# Editing a nanobody against a Nostoc restriction endonuclease

The target is a restriction endonuclease, a DNA-cutting enzyme, from the cyanobacterium Nostoc.

Target sequence: MNNIEYASQVLLELRSRTQLAKLPVVIATLRRISPYVFEELVLTCCFEQGWQIQRNFRYTCDGGIDGRVLILGKLYVIQVKRYADYISPKHIKDFVCCIEGEGANGGFFVHTGITGQLSKQLIRRPDKIILVSGQKLVNFVLGKQLKIVGITIPVKTVNSYQ

Starting nanobody: QVQLVETGGGLVQAGGSLRLSCAASGSTSRIYIMGWFRQAPGKEREFVATILRGIGRTYYADSVKGRFTISRDNGKNMVYLQMHSLKPEDTAIYYCAAAKALALYDPSGYSYWGQGTQVTVSS

Folding the sequences together gives this model.
């Protein structure tokens, strides 16, 4: 089973029962899968949002970039961190460098840990770094629409005529 | 492993309606996404509509938005395509497809296919 299929199966399982959709269960599951499966799981959720995924690019900034997405024609970079602990100010500074180095409109910082107070202070513009952790990460994994400050993302749904 | 069987095709006049059904059998518990593709004579197979298992989010080709509705019956492993305001351009063989991984509009991402059902729309 390749990483994309495994990520899809993890999502299917988490979404199959209400008790599996609880924050502690979801976070524990995301921490147990391989970092590569977690990256593909995040990209799968991005694709479900209707975003265009780009996988073939080499990135020049230290700290790595795990993916790129186009949202309404604007480039965003993605970094995924599978941590059980606090996110450091260095992680945030490195990610800001990657956003600027790629000429991106912003970036998604996705993590399973805790965002420390100093790291939060480095996130001065929500439209540049979009933090996806805690309940927001759980909602994203469960397929709920991710709201981005300053961008309205249309929800493509066609209801039956019932 | 997974078998898909389509029903509901036929001949209909332009402006008419049809409802296609797809029954999935076998090892269906791992299906992530199901959907419909169609192929007209001399053309490549094209995306029509898909539905995610579990959360039920739907996706449509622009050419069918507002006219076609995909739905499913979780208790019976059935997926439906309700087609309204049919046009001669909708004439094609309609295929049910399923995958264990996300594969929205790309037919190469679908591992399971039905035999197809003919839809013919006359003027």
């Amino acid at each position: 089973m390749n990483n994309i299929e495994y990520a899809s199966q993890v999502l299917l399982e988490l979404r199959s029962r209400t008790q599996l959709a609880k924050l502690p269960v979801v976070i524990a599951t995301l921490r147990r899968i391989s970092p590569y499966v977690f990256e593909e799981l995040v990209l799968t959720c991005c694709f479900e949002q209707g975003w265009q995924i780009q996988r073939n690019f080499r990135y020049t900034c230290d700290g790595g970039i795990d993916g790129r997405v186009l949202i309404l024609g604007k480039l965003y970079v993605i970094q995924v961190k599978r941590y059980a602990d606090y996110i450091s100010p260095k992680h945030i500074k490195d990610f800001v460098c990657c956003i600027e180095g790629e000429g991106a409109n912003g970036g998604f910082f996705v993590h399973t840990g805790i965002t420390g107070q100093l790291s939060k202070q480095l996130i001065r513009r929500p439209d540049k770094i979009i933090l996806v952790s805690g309940q927001k990460l759980v909602n994203f994994v469960l397929g709920k629409q991710l709201k981005i400050v300053g961008i309205t993302i249309p929800v493509k749904t066609v209801n039956s005529y019932q | 492993q997974v078998q898909l069987v389509e029903t509901g095709g036929g001949l209909v006049q332009a402006g008419g309606s049809l409802r296609l059904s797809c029954a999935a059998s076998g090892s269906t518990s791992r299906i992530y996404i199901m959907g419909w593709f169609r192929q007209a004579p001399g053309k490549e197979r094209e995306f029509v509509a898909t539905i995610l298992r579990g959360i039920g989010r739907t996706y449509y080709a622009d050419s069918v938005k507002g006219r076609f509705t995909i739905s499913r019956d979780n208790g019976k492993n059935m997926v439906y395509l309700q087609m309204h305001s049919l046009k001669p351009e909708d004439t094609a063989i309609y295929y049910c497809a399923a995958a264990k991984a996300l594969a929205l509009y790309d037919p190469s991402g679908y591992s399971y296919w039905g035999q197809g059902t003919q839809v013919t729309v006359s003027s």

The site is mostly helical. One stretch of the target runs from Ile4 to Arg15, another presents Thr44, Phe47 and Glu48, and nearby loops add Gly143 and Tyr161. The nanobody meets it with all three binding loops, CDR1, CDR2 and CDR3.

The structures here are computed, so every effect on binding is a prediction rather than a measurement. Numbering is sequential along each chain, not by an antibody scheme. All replacements are in the nanobody, and each design builds on and is compared with the running best.

## Isoleucine 55 to tyrosine

What does a larger, aromatic side chain do here in CDR2?

Prediction: The modelled interaction gets weaker. Ile55 rests against target Arg15, whereas Tyr55 lies against target Gly143 and hydrogen-bonds to its backbone and that of Leu142. Binder Arg53 also picks up target Leu12. The new contacts apparently do not repay what isoleucine provides, and the starting design stays.

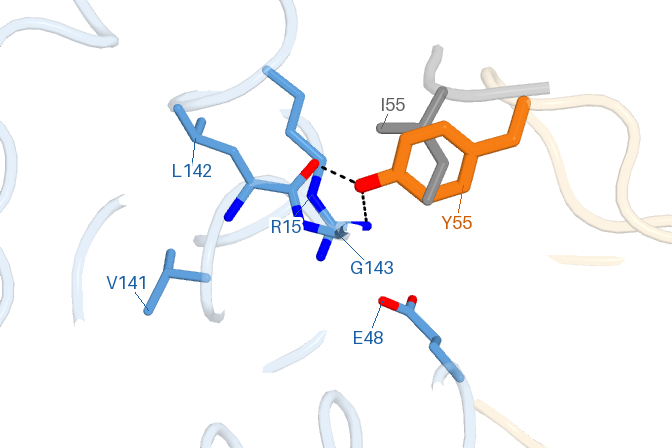
Isoleucine 55 to tyrosine, with the old side chain gray, the new one orange, and target residues including Arg15, Leu142 and Gly143 blue. Each close-up shows one of several predicted models, with close polar atoms joined by dashes; only those that persist from model to model count as bonds in the text.

## Leucine 102 to alanine

What happens when this CDR3 side chain shrinks to a methyl group?

Prediction: A gain in predicted binding makes this the running best. Leu102 presses on target Thr44 and Phe47, and its backbone bonds to target Ser8. Ala102 only grazes them, while binder Arg53 gains contact with target Leu12. The contacts do not readily explain the gain, though leucine may crowd this spot.

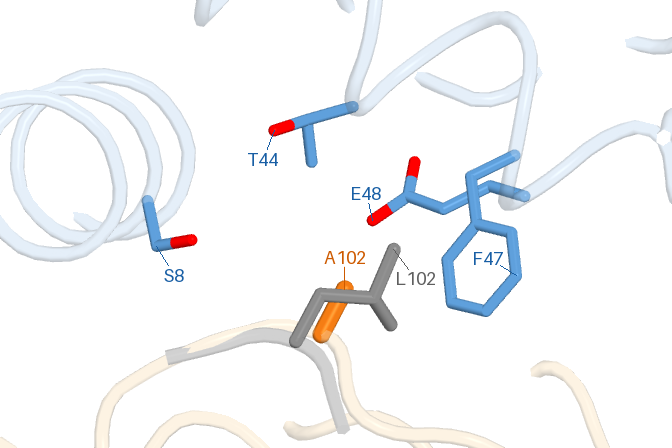
Leucine 102 to alanine, beside target Ser8, Thr44, Phe47 and Glu48.

## Glycine 56 to leucine, threonine 58 to isoleucine

How does CDR2 take two more hydrophobic side chains?

Prediction: The pair brings a predicted loss and is dropped. Neither original residue steadily touches the target, and of the replacements only Ile58 brushes it, at Val158. Binder Ile55 gains target Glu48, but binder Tyr32 loses contact with target Leu11 and its hydrogen bond to target Arg15, so the cost may be indirect.

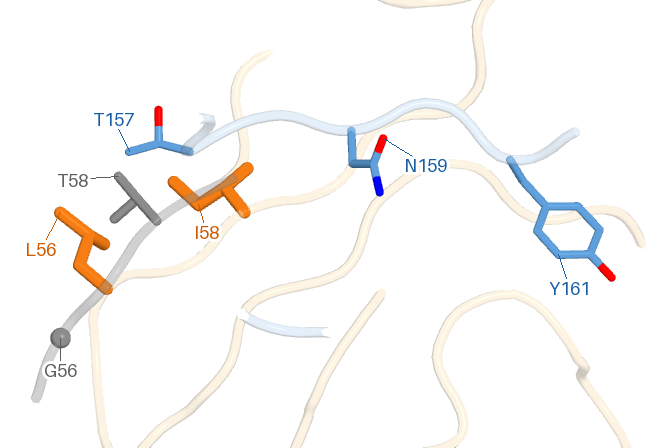
Glycine 56 to leucine and threonine 58 to isoleucine, with target Thr157, Asn159 and Tyr161.

## Isoleucine 31 to glutamate, arginine 57 to asparagine

What follows from adding a negative charge and removing a positive one?

Prediction: The modelled interaction gets much weaker. In the running best, Ile31 skims target Leu12 and Arg57 hydrogen-bonds to the backbone of target Glu48 and Gly143. The new design has no reliable placement on the target, and neither replacement can be blamed alone.

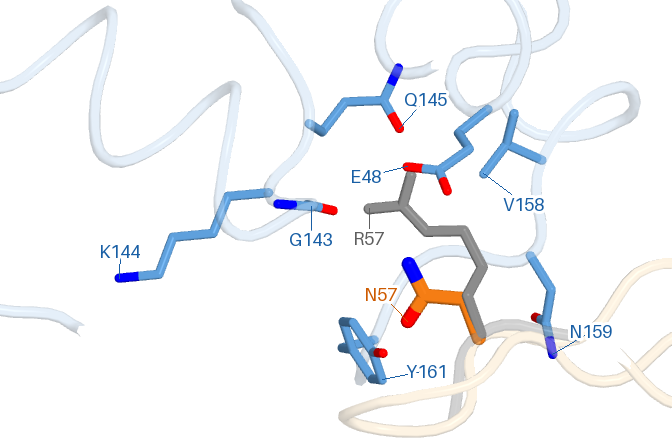
Arginine 57 to asparagine, laid onto the earlier pose near target Glu48 and Gly143.

## Tyrosine 32 to aspartate, glycine 56 to asparagine

How do two short, polar side chains fare?

Prediction: A large predicted loss follows. Tyr32 nestles among target Ser8, Leu11, Leu12 and Glu48 and hydrogen-bonds to target Arg15 and Glu48, while Gly56 has no steady partner. No dependable pose emerges afterwards. Losing the well-connected ring is a plausible cause, though this design does not isolate it.

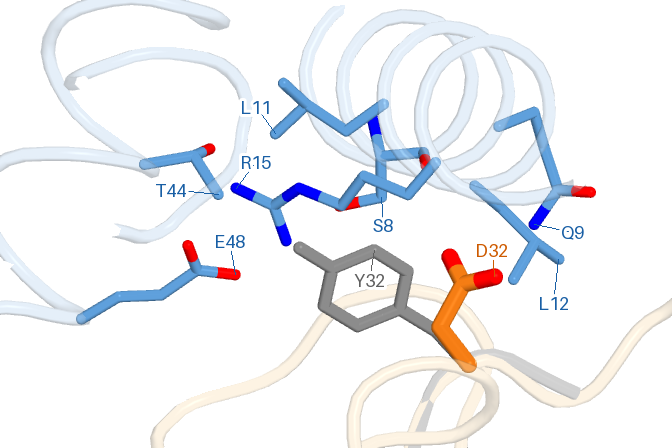
Tyrosine 32 to aspartate, overlaid on the earlier pose with target Ser8, Leu12, Arg15 and Glu48.

## Arginine 57 to histidine

What changes with a compact, mostly neutral ring here?

Prediction: This is a predicted loss, so arginine stays. His57 keeps the hydrogen bond to the backbone of target Glu48 but misses target Gly143, and binder Arg53 leaves target Leu12. Histidine can donate a hydrogen bond, but probably lacks arginine's reach.

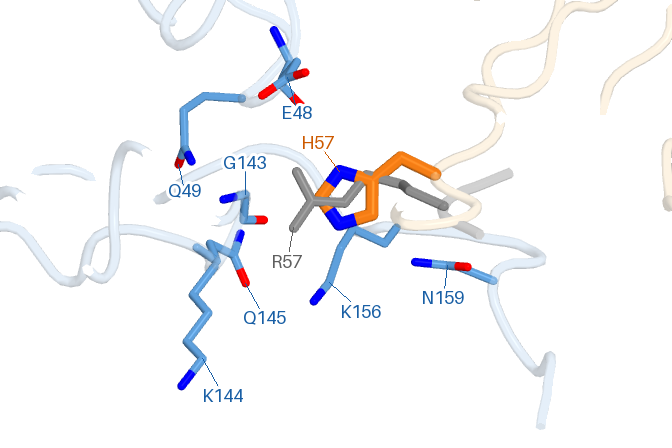
Arginine 57 to histidine, near target Glu48 and Gly143.

## Tyrosine 32 to valine, arginine 57 to lysine

What if position 32 stays hydrophobic and position 57 positive, but their shapes change?

Prediction: The predicted loss is large. The model cannot place this design with confidence, so its contacts are unknown. Valine lacks the hydroxyl that Tyr32 offers target Arg15 and Glu48, and lysine lacks the forked tip that Arg57 can offer the target backbone. Either could matter.

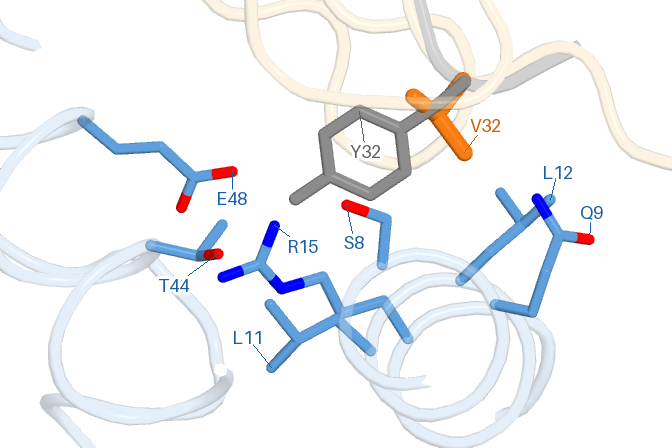
Tyrosine 32 to valine, set on the earlier pose among target Ser8, Leu12, Arg15 and Glu48.

## Glycine 54 to serine, tyrosine 105 to leucine

What comes of adding a hydroxyl to CDR2 and removing a ring from CDR3?

Prediction: The modelled interaction gets stronger, and both replacements join the running best. Gly54 has no steady partner, but Ser54 touches and hydrogen-bonds to target Arg15. Leu105 gives up Tyr105's contact with target Phe47, which binder Tyr59 meets as the pose shifts. Binder Tyr32 releases target Leu11 and Arg15, and binder Arg53 leaves target Leu12. Serine's oxygen suits arginine's hydrogen-bond donors, but the credit belongs to the pair.

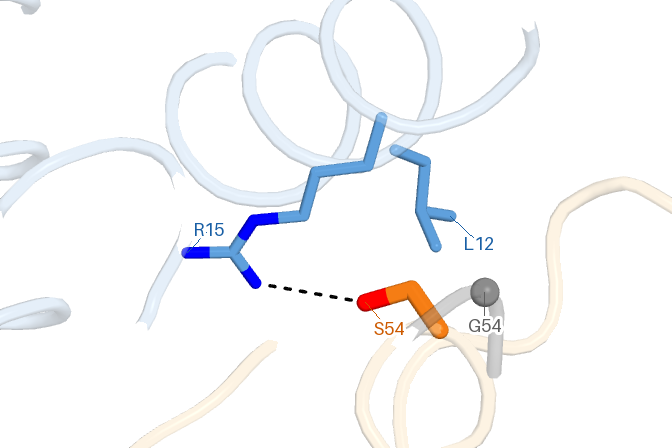
Glycine 54 to serine, beside target Leu12 and Arg15.

## Arginine 57 to leucine

How does a nonpolar side chain do at this position?

Prediction: The modelled interaction becomes far weaker. No trustworthy pose remains. Leucine's side chain cannot make Arg57's hydrogen bonds to the backbone of target Glu48 and Gly143. Since histidine keeps one and costs less, that bonding looks important.

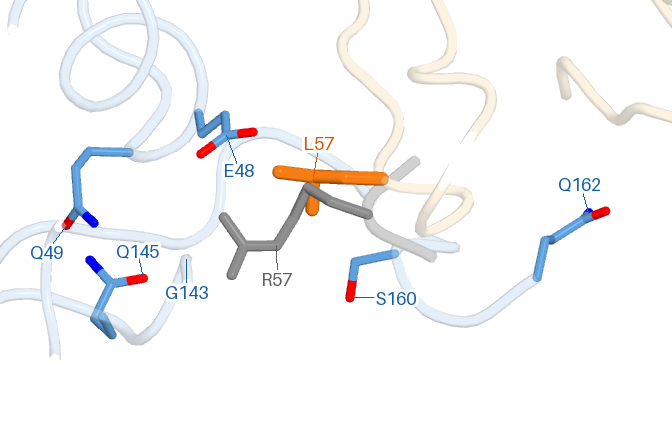
Arginine 57 to leucine, with target Glu48, Gln49 and Gly143.

## Arginine 57 to glutamate, tyrosine 59 to arginine

What if the arginine moves two places along and an acid takes its spot?

Prediction: The result is a large predicted loss. Glu57 bonds to the backbone of target Lys156 instead of Glu48 and Gly143. Arg59 still rests on target Phe47, but trades Tyr59's bond to the target backbone at Glu48 for bonds at Phe47 and Trp51. Both links to the Glu48 backbone disappear, which may outweigh the new ones.

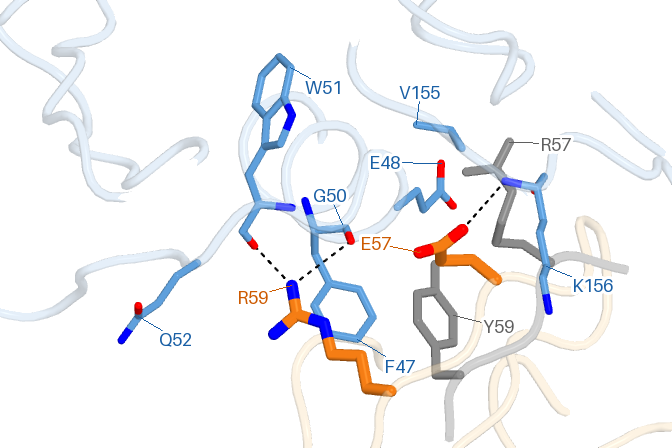
Arginine 57 to glutamate and tyrosine 59 to arginine, with target Phe47, Glu48, Trp51 and Lys156.

## Serine 54 to tyrosine, alanine 103 to tyrosine

How does the interface respond to two added rings?

Prediction: The modelled interaction weakens, and neither is kept. Tyr54 meets target Leu12 in place of serine's bond to target Arg15. Tyr103 reaches target Ile4, whereas Ala103 only grazes target Phe47. The pose shifts, adding contacts at target Phe47 and Gly50 but separating binder Ile55 from target Arg15 and binder Arg57 from target Gly143. The extra packing seems a poor trade for those links.

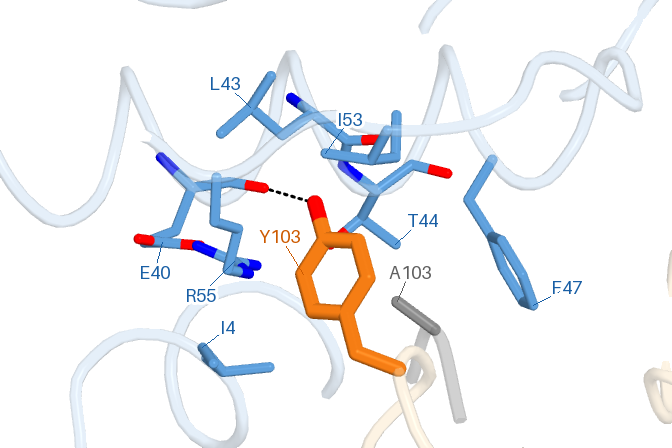
Alanine 103 to tyrosine, near target Ile4, Thr44 and Phe47.

## Arginine 57 to aspartate, tyrosine 59 to phenylalanine

What do a reversed charge and one fewer hydroxyl do?

Prediction: Together they give a large predicted loss. The design finds no convincing pose. Arg57 and Tyr59 both bond to the backbone of target Glu48, and neither new side chain normally donates a hydrogen bond, which may be the reason.

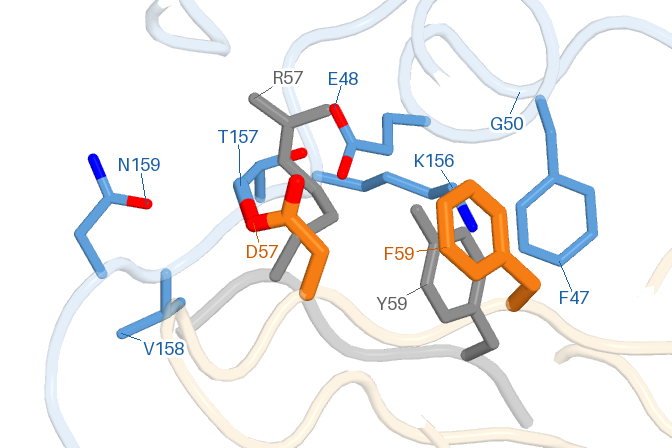
Arginine 57 to aspartate and tyrosine 59 to phenylalanine, with target Phe47, Glu48 and Lys156.

## Leucine 52 to phenylalanine, alanine 101 to glycine

What happens when CDR2 gains bulk and CDR3 sheds a methyl group?

Prediction: The interaction is much weaker in the model. Phe52 adds target Phe47 to leucine's contact with target Glu48, while Gly101 loosens alanine's hold on target Ile4 and Glu5. Binder Tyr32 gains target Thr44, but binder Ser54 stops packing against target Arg15 and binder Arg57 loses its bond to target Gly143. Crowding or a floppier CDR3 could be responsible.

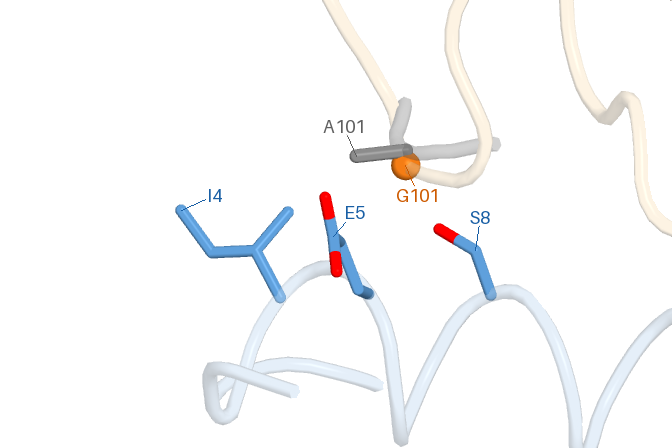
Alanine 101 to glycine, beside target Ile4, Glu5 and Ser8.

## Tyrosine 32 to glycine

What is the effect of removing this side chain altogether?

Prediction: This replacement alone causes a large predicted loss. Tyr32 lies against target Ser8 and Leu12 and hydrogen-bonds to target Glu48, whereas with Gly32 the nanobody's placement is uncertain. The tyrosine probably anchors the binder by bridging the two helical stretches.

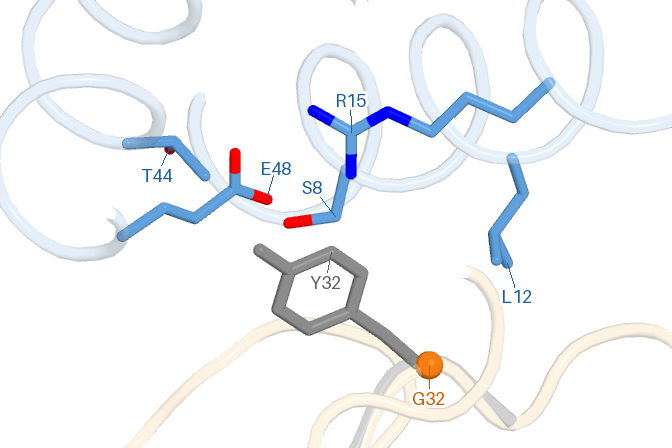
Tyrosine 32 to glycine, laid onto the earlier pose with target Ser8, Leu12 and Glu48.

## Leucine 52 to valine, leucine 104 to tryptophan

What if one leucine shrinks while another grows?

Prediction: A predicted gain carries both into the running best. Leu52 sits against target Glu48, while Val52 only brushes it and target Arg15. Leu104 by now scarcely reaches target Phe47, but Trp104 settles against both it and target Thr44. The broad ring plausibly covers this patch better, although valine may contribute too.

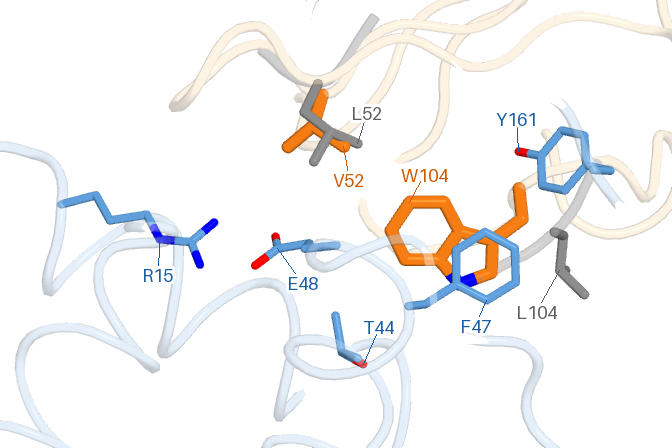
Leucine 52 to valine and leucine 104 to tryptophan, with target Arg15, Thr44, Phe47 and Glu48.

## Tyrosine 32 to valine, lysine 100 to serine

How do smaller side chains in CDR1 and CDR3 fare?

Prediction: The modelled interaction weakens sharply. Val32 keeps target Ser8 and adds target Leu12, but loses tyrosine's hydrogen bond to target Glu48. Ser100 retains a backbone bond to target Gln9 and hydrogen-bonds to target Glu5, where lysine packs. The missing tyrosine hydroxyl may matter, as may the lost positive charge beside that glutamate.

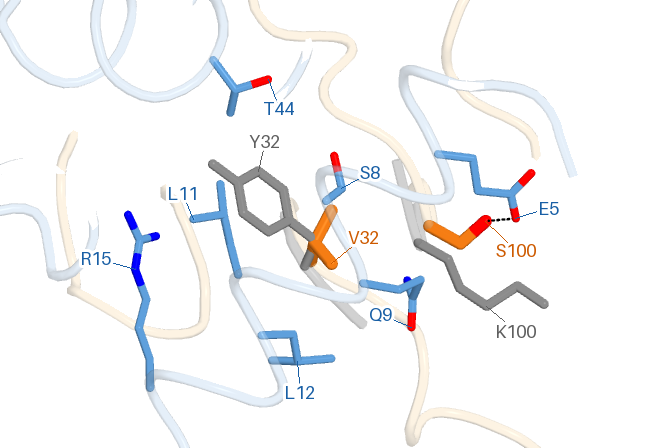
Tyrosine 32 to valine and lysine 100 to serine, with target Glu5, Ser8, Gln9 and Leu12.

## Threonine 50 to tryptophan

What does a large ring do at the start of CDR2?

Prediction: It gives a predicted loss, and threonine stays. Thr50 has no steady target contact. Trp50 reaches target Phe47, as binder Ile33 and Ala102 now do, and binder Tyr32 meets target Thr44. However, binder Tyr59 loses its packing and hydrogen bond with target Phe47, and binder Trp104 leaves target Thr44. The new ring seems to displace more useful partners.

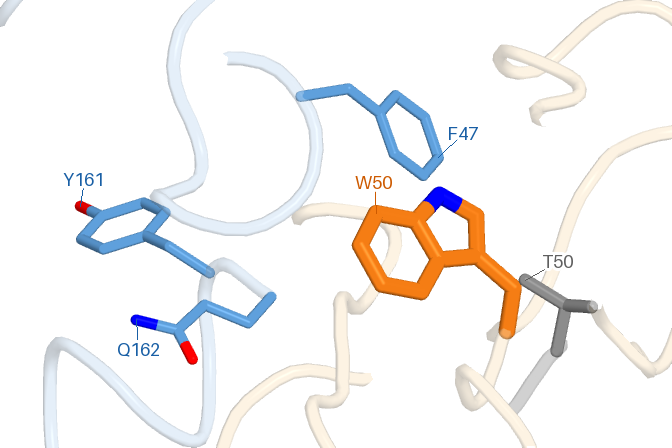
Threonine 50 to tryptophan, near target Phe47, Tyr161 and Gln162.

## The overall best design

The best design combines leucine 52 to valine, glycine 54 to serine, leucine 102 to alanine, leucine 104 to tryptophan and tyrosine 105 to leucine. It shows a large predicted gain over the start, with a confidently modelled interface.

Final nanobody: QVQLVETGGGLVQAGGSLRLSCAASGSTSRIYIMGWFRQAPGKEREFVATIVRSIGRTYYADSVKGRFTISRDNGKNMVYLQMHSLKPEDTAIYYCAAAKAAAWLDPSGYSYWGQGTQVTVSS

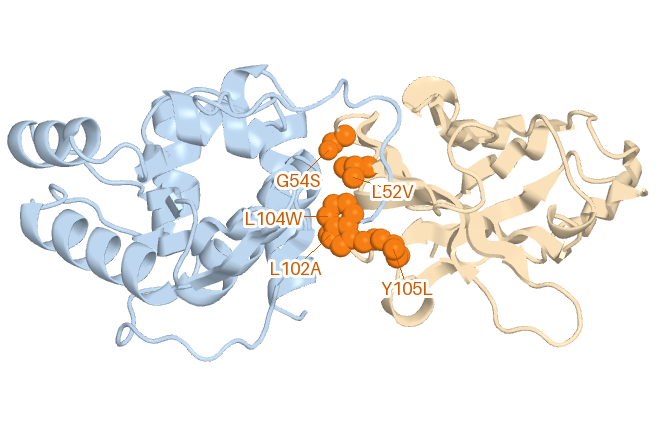
The final complex, with the target pale blue, the binder pale orange and side chains that differ from the start as orange spheres.

## What this target wants from a binder

The predictions favor two anchors, each supported by single replacements. Binder Tyr32 supplies a ring against target Ser8 and a hydroxyl for target Glu48. Binder Arg57 supplies a long hydrogen-bond donor for that glutamate's backbone. Every design that changes either is a predicted loss.

Around them, the models favor a small alanine at binder position 102 and isoleucine over tyrosine at 55. With less certainty, because the evidence comes from paired replacements, they favor a small, polar Ser54 facing target Arg15 and a broad Trp104 over target Thr44 and Phe47, accompanied by Leu105 and Val52. The best design also keeps binder Tyr59 on target Phe47, and binder Arg30, Lys100 and Ala101 along the target's first helix.

The predictions argue against shrinking the anchors, removing their hydrogen-bonding groups or adding rings to CDR2: designs with a new aromatic at 50, 52, 54 or 55 all lose ground. Extra contacts seem to offer little here when they displace existing links to target Arg15, Phe47 and Glu48.